Biochemist: The target is a SAV_6107 family HEPN domain-containing protein from Sciscionella, or possibly one domain of it: MSALIDFPVGVRRGPGRVLERKVAFDPASAAVPLLREADRALLEAEWEAEPTGKFTSAYLAALRGAAAMLALRGRPHRGRSKPTSAWLLLSKVAPELGEWAEIFAAVSPVNAAVSAGIHKPMTAGFAEDMVRKTGQFLAVVERAMPQREP

The starting design is a 73-residue minibinder: NDAVDYIYMWLSVIEEFLKNGDIFFGDELLRILDFLEKKLERAREEISEEEYRELKREIRKTRREIRRRRRRQ

What does the site look like?

Structural biologist: It is largely helical. The target offers a nonpolar surface including L60, L63, A67, L70 and A71, with charged R64 and E37 nearby, flanked by F25 and P27 and by a loop spanning G74 to S85. Every structure and binding effect we discuss is computed, not measured. Each step alters the template, meaning the best design so far.

Biochemist: What happens with W to A at position 10?

Structural biologist: W10, in the binder's first helix, rests against target A71. Predicted affinity falls, so tryptophan stays. The variant cannot be placed reliably on the target, probably because a methyl group cannot cover the nonpolar surface that the indole ring does.

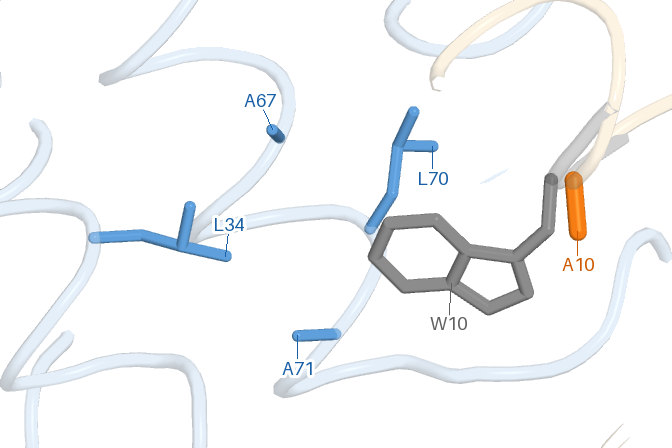
W to A at position 10, overlaid on the template's pose, with the old side chain gray, the new one orange and target L34, A67, L70 and A71 blue. Dashes in these pictures mark polar contacts in a single prediction; the discussion ignores those that don't recur across predictions.

Biochemist: How about E to R at position 16 with F to W at position 17?

Structural biologist: Both lie in the first helix, where E16 touches target L63 and F17 touches L60, L63, R64 and A67. The pair is predicted to weaken binding and is dropped. No dependable binding geometry emerges. Arginine may be repelled by target R64, or tryptophan may be too large; this step cannot separate the two.

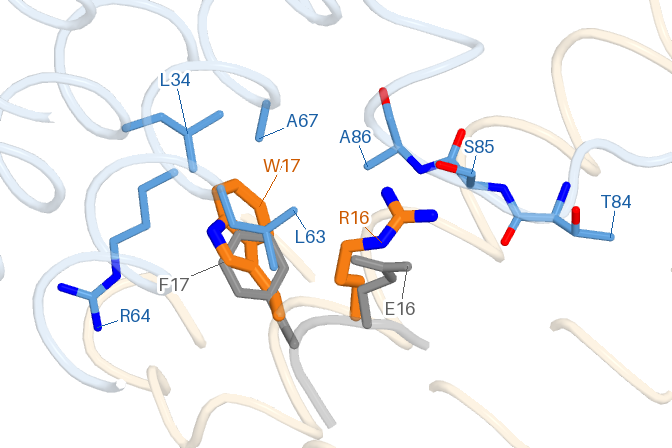
E to R at position 16 and F to W at position 17, overlaid on the template's pose near target L63, R64, A67 and A86.

Biochemist: And F to L at position 17 with R to K at position 31?

Structural biologist: F17 covers that same patch, while R31, in the second helix, grazes target F25. Predicted affinity is much higher, and this becomes the template. L17 keeps contact with target L63 and R64, and K31 lies against target F25. Binder W10 and V13 gain contact with target L70, and V13 with A67 too, although binder S12, E16 and D22 lose contacts. The smaller leucine may let the helix settle better, but lysine could share the credit.

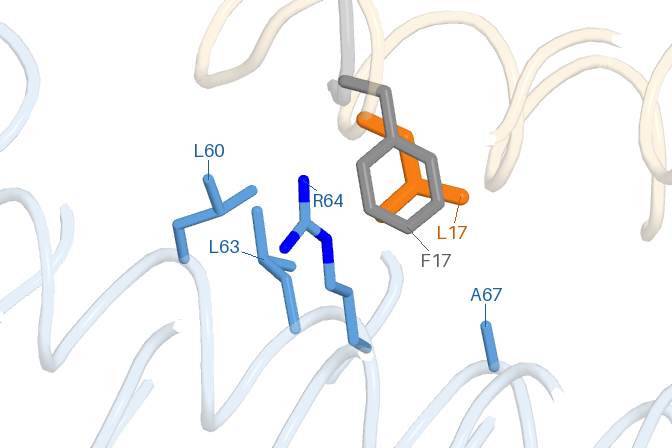
F to L at position 17, beside target L60, L63, R64 and A67.

Biochemist: What does M to F at position 9 do?

Structural biologist: M9 reaches from the first helix to target L70 and L89. The substitution is predicted to diminish binding sharply, so methionine remains. The variant has no trustworthy placement, leaving no new contacts to explain the loss. A rigid ring may adapt less readily than methionine in this particular template.

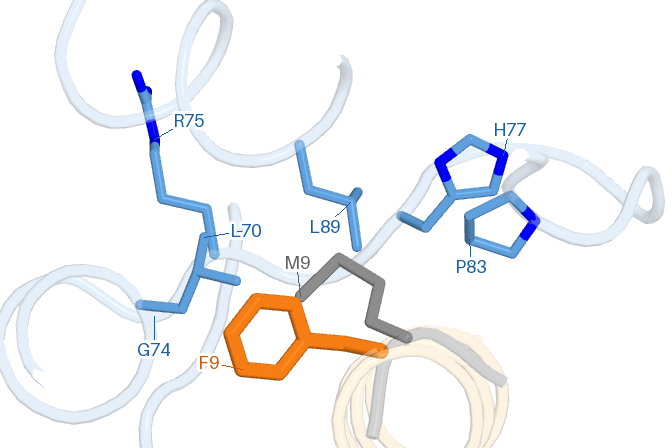
M to F at position 9, among target L70, G74, P83 and L89.

Biochemist: What about D to V at position 2 with S to L at position 12?

Structural biologist: In the first helix, D2 has no lasting contact, and S12 only brushes target P83, T84 and L89. Predicted affinity falls steeply, and neither is kept. V2 meets target P76 and R78, while L12 meets P83, T84 and S85. Added contact is not necessarily favorable: leucine may cover polar loop groups without offering a hydrogen bond, though losing the aspartate could also matter.

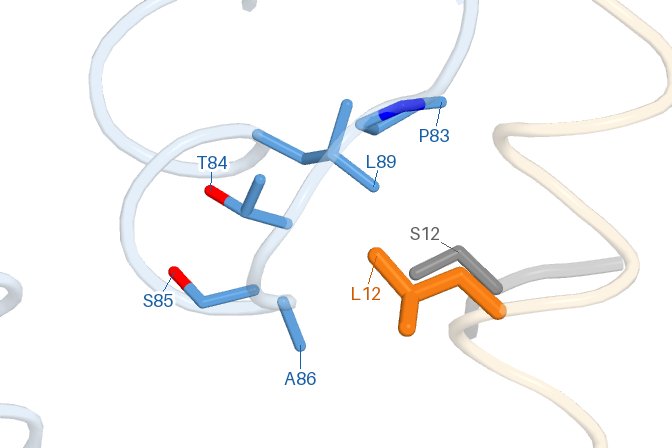
S to L at position 12, beside target P83, T84 and S85.

Biochemist: Suppose we take E to K at position 16 and F to Y at position 25.

Structural biologist: E16 now sits against target S85 and A86, hydrogen bonding to the A86 backbone. The binder's own F25, in a loop, touches target P33, L34 and E37. Predicted affinity is far lower, and the template stands. The binder docks differently, with K16 on target A106 and Y25 against D129, making a backbone hydrogen bond. Lysine cannot accept glutamate's hydrogen bond, which may help dislodge the helix, but tyrosine's part is unresolved.

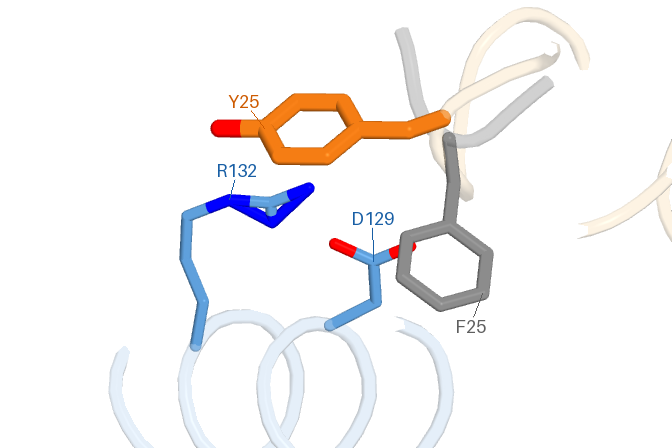
F to Y at position 25, with the template overlaid on the new pose near target D129 and R132.

Biochemist: And Y to H at position 6 with E to K at position 16?

Structural biologist: Y6, in the first helix, leans on target G74, and E16 has its bond to target A86. This pair is predicted to weaken binding greatly and is discarded. The binder again relocates: H6 touches target I118 and K120, bonding to the K120 backbone, and K16 meets A106. Suspicion falls on the lysine common to both steps, although it never appears alone.

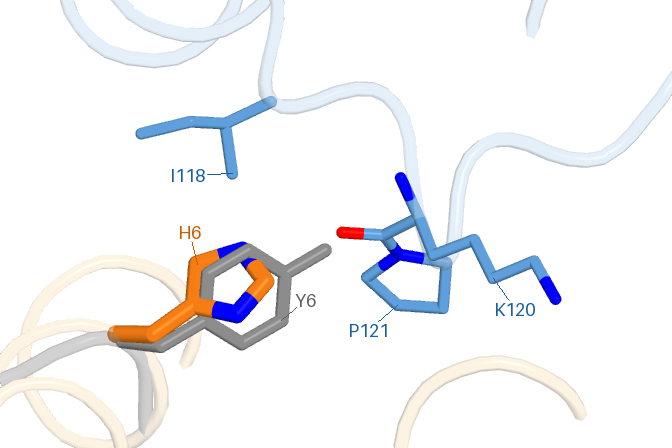
Y to H at position 6, with the template overlaid on the new pose near target I118, K120 and P121.

Biochemist: What comes of N to Y at position 1 with D to W at position 2?

Structural biologist: Neither original residue, at the binder's tip, holds on to the target. Predicted affinity falls a long way, so both stay. Neither ring finds a steady partner. Binder D5, Y6 and S12 gain contacts, while W10 and V13 lose target L70. That shift may contribute, but the contacts do not clearly explain so large a loss.

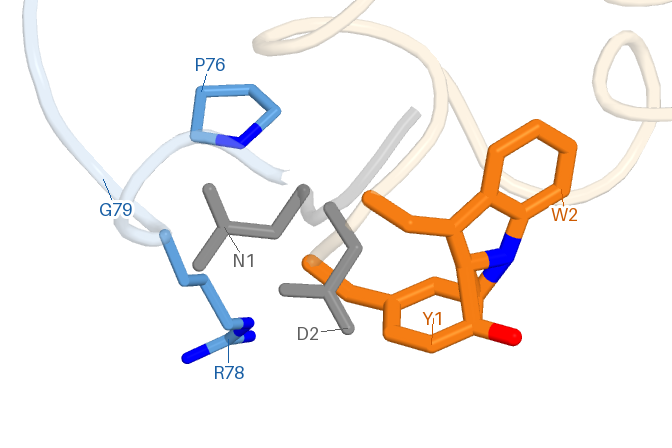
N to Y at position 1 and D to W at position 2, shown with target P76, R78 and G79.

Biochemist: How about F to M at position 25 with L to Y at position 29?

Structural biologist: Binder F25 lies on target P33, L34 and E37; L29, in the second helix, has no regular contact. Together they are predicted to boost binding, and both enter the template. M25 keeps the same partners, and Y29 skims target L34. Among other shifts, binder W10 trades target L70 for P27, and binder E16 regains L63. Flexible methionine may fit this patch better, though either substitution could be responsible.

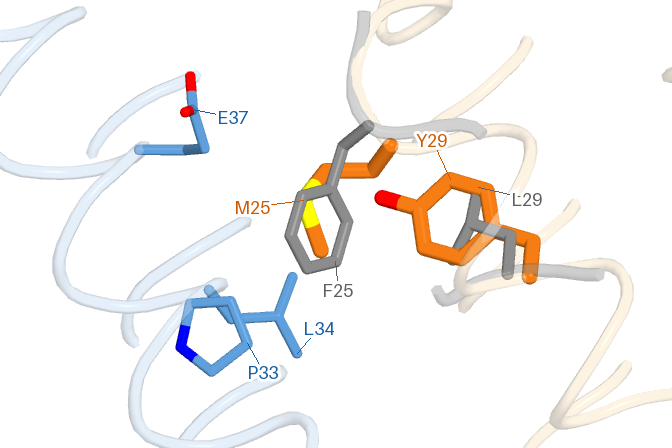
F to M at position 25 and L to Y at position 29, beside target P33, L34 and E37.

Biochemist: What about L to V at position 17 with E to I at position 28?

Structural biologist: L17 contacts target L63 and R64, and E28, in the second helix, contacts A30. Predicted affinity is much lower, so the pair is dropped. V17 reaches only target L63, while I28 takes up target P33 and binder M25 loses it. Valine may be too short, and isoleucine may displace the methionine.

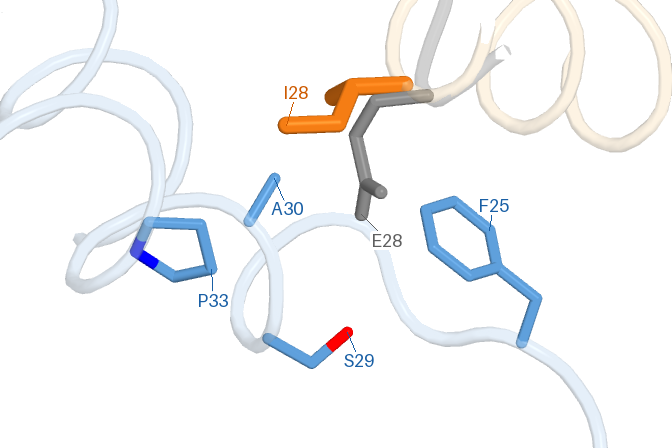
E to I at position 28, near target F25, S29, A30 and P33.

Biochemist: And F to E at position 24?

Structural biologist: F24, in the binder's loop, makes only glancing contact with target R64. Predicted affinity rises, and the substitution is carried forward. E24 forms a salt bridge with that arginine, alongside the one from binder D22. This gain belongs to a single substitution, most likely because a complementary charge replaces an underused ring.

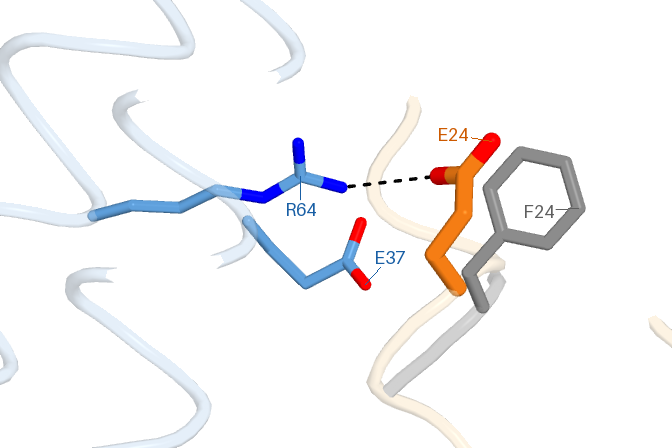
F to E at position 24, near target E37 and R64.

Biochemist: What happens with M to F at position 9 plus E to D at position 16?

Structural biologist: M9 now touches target G74 and L89; E16 touches L63 and bonds to the A86 backbone. Predicted affinity is about the same, and the template is retained. F9 fits against target L70, G74 and L89, and D16 preserves the hydrogen bond. So phenylalanine's earlier penalty depends on context: the shorter aspartate or the intervening substitutions may accommodate it.

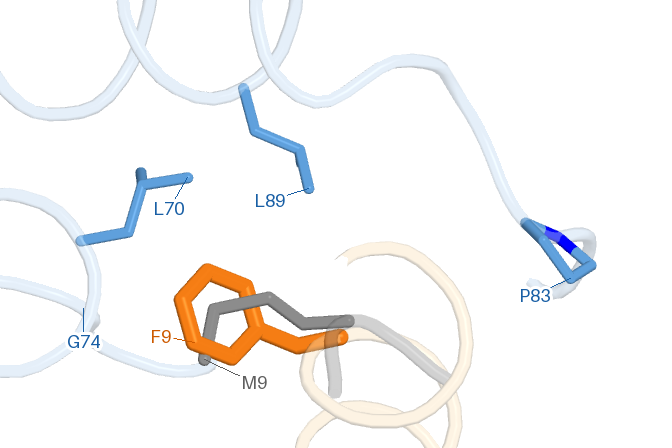
M to F at position 9, beside target L70, G74, P83 and L89.

Biochemist: How about V to E at position 13 with E to R at position 28?

Structural biologist: V13, in the first helix, nestles against target A67 and L70, and E28 rests on A30. The combination is predicted to diminish binding severely and is set aside. No convincing docked arrangement remains. Burying a carboxylate against nonpolar residues is the likely cost, although arginine may contribute.

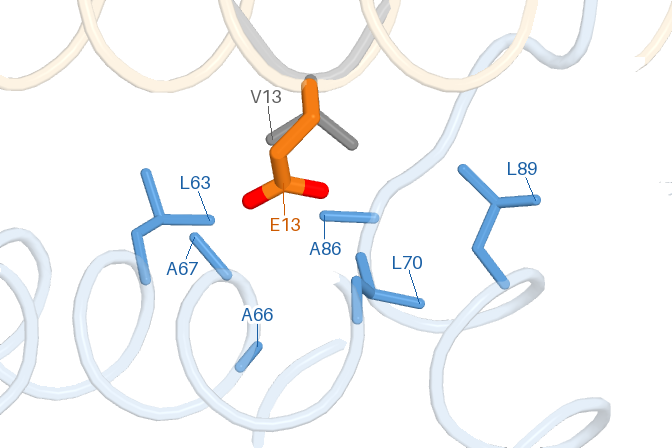
V to E at position 13, overlaid on the template's pose among target L63, A67, L70 and A86.

Biochemist: And V to I at position 13 with F to Y at position 35?

Structural biologist: V13 has those same partners, and F35, in the second helix, lies on target F25 and P27. Predicted affinity hardly moves, so neither is adopted. I13 adds target A86 to valine's contacts, and Y35 keeps phenylalanine's. Both substitutions seem to preserve the chemistry that matters.

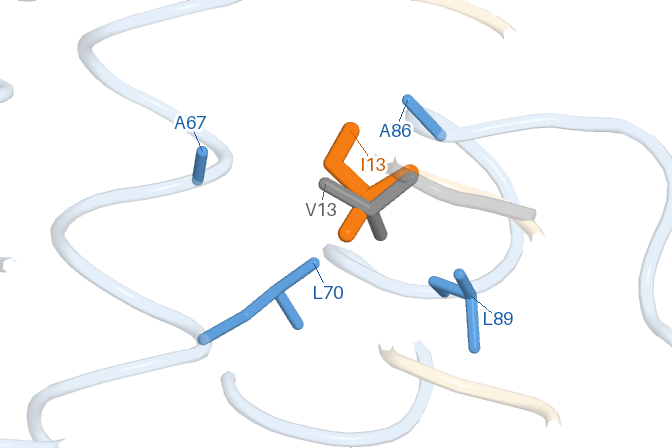
V to I at position 13, among target A67, L70, A86 and L89.

Biochemist: What about N to T at position 20 with M to W at position 25?

Structural biologist: N20, late in the first helix, touches target Y59 and L63 and hydrogen bonds to N111. M25 covers target P33, L34 and E37. Predicted affinity falls heavily, and the template stays. T20 touches only target L60, W25 finds no stable partner, and binder D22 loses its salt bridge. Threonine may be too short to reach target N111, and tryptophan too bulky for its patch.

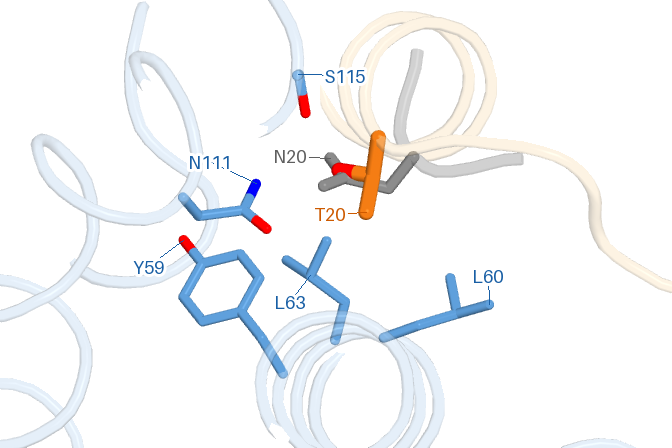
N to T at position 20, near target Y59, L60, L63 and N111.

Biochemist: Suppose we combine Y to D at position 6 with F to Y at position 35.

Structural biologist: Y6 now just brushes target P27 and G74, while F35 sits on target F25 and P27. Predicted binding is essentially unchanged, and neither is kept. D6 makes no persistent contact, and Y35 retains both partners, suggesting that the ring at position 6 contributes little here.

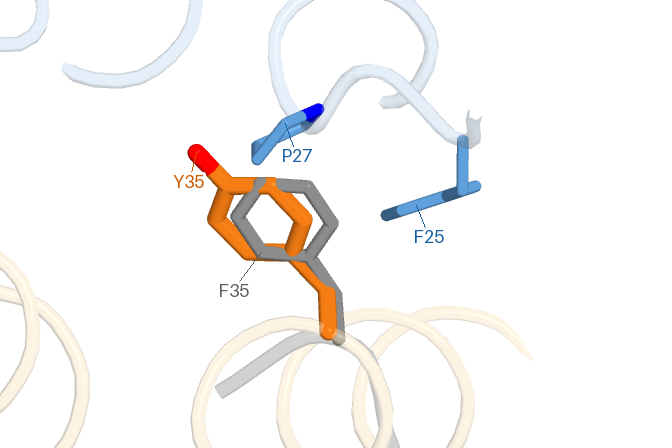
F to Y at position 35, beside target F25 and P27.

Biochemist: And E to R at position 15 with F to Y at position 35?

Structural biologist: E15, in the first helix, has no steady partner, and F35 meets target F25 and P27. Predicted affinity stays roughly level, leaving the template as it is. R15 also stays free of the target, which probably explains why reversing the charge is tolerated, and Y35 keeps the ring's contacts.

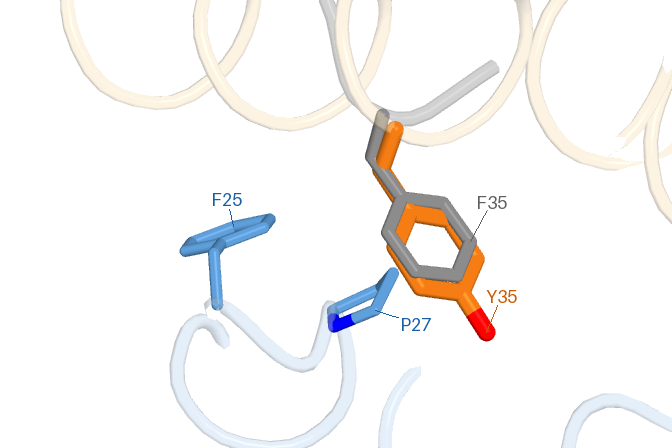
F to Y at position 35, shown with target F25 and P27.

Biochemist: Which design comes out best overall?

Structural biologist: The one carrying F to L at position 17, F to E at position 24, F to M at position 25, L to Y at position 29 and R to K at position 31. Its predicted affinity is far higher than the starting design's, and its interface is modelled with confidence: NDAVDYIYMWLSVIEELLKNGDIEMGDEYLKILDFLEKKLERAREEISEEEYRELKREIRKTRREIRRRRRRQ

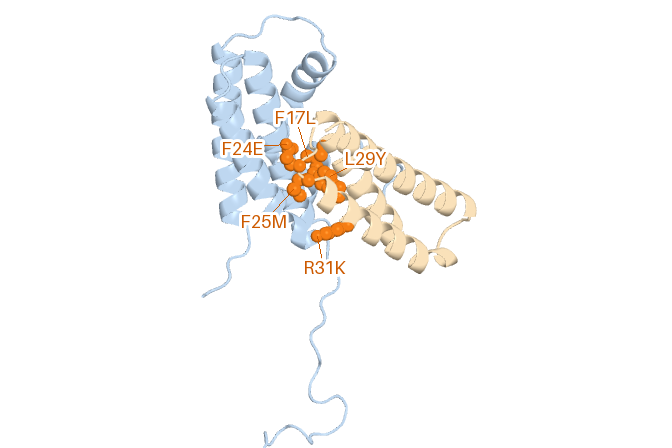
The whole final complex, with the target pale blue, the binder pale orange and side chains that differ from the start as orange spheres.

Biochemist: So what does this target want from a binder?

Structural biologist: The predictions favor a nonpolar face on the first helix: tryptophan at position 10, valine or isoleucine at 13, leucine at 17, and methionine at 9, where phenylalanine is tolerated only in one of two settings. Polar anchors flank that face, with an acid at 16 for the target's A86 backbone, asparagine at 20 for N111, and acids at 22 and 24 for R64. Methionine at 25, introduced with tyrosine at 29, covers target P33 and L34, while binder K31, I32 and an aromatic ring at 35 gather around target F25.

They disfavor trimming position 10 to alanine. With less certainty, because these substitutions come in pairs, they also argue against positive charge at 16, an acid at 13, leucine at 12, valine or tryptophan at 17, threonine at 20, tyrosine or tryptophan at 25, isoleucine or arginine at 28, and hydrophobic replacements at the binder's amino terminus.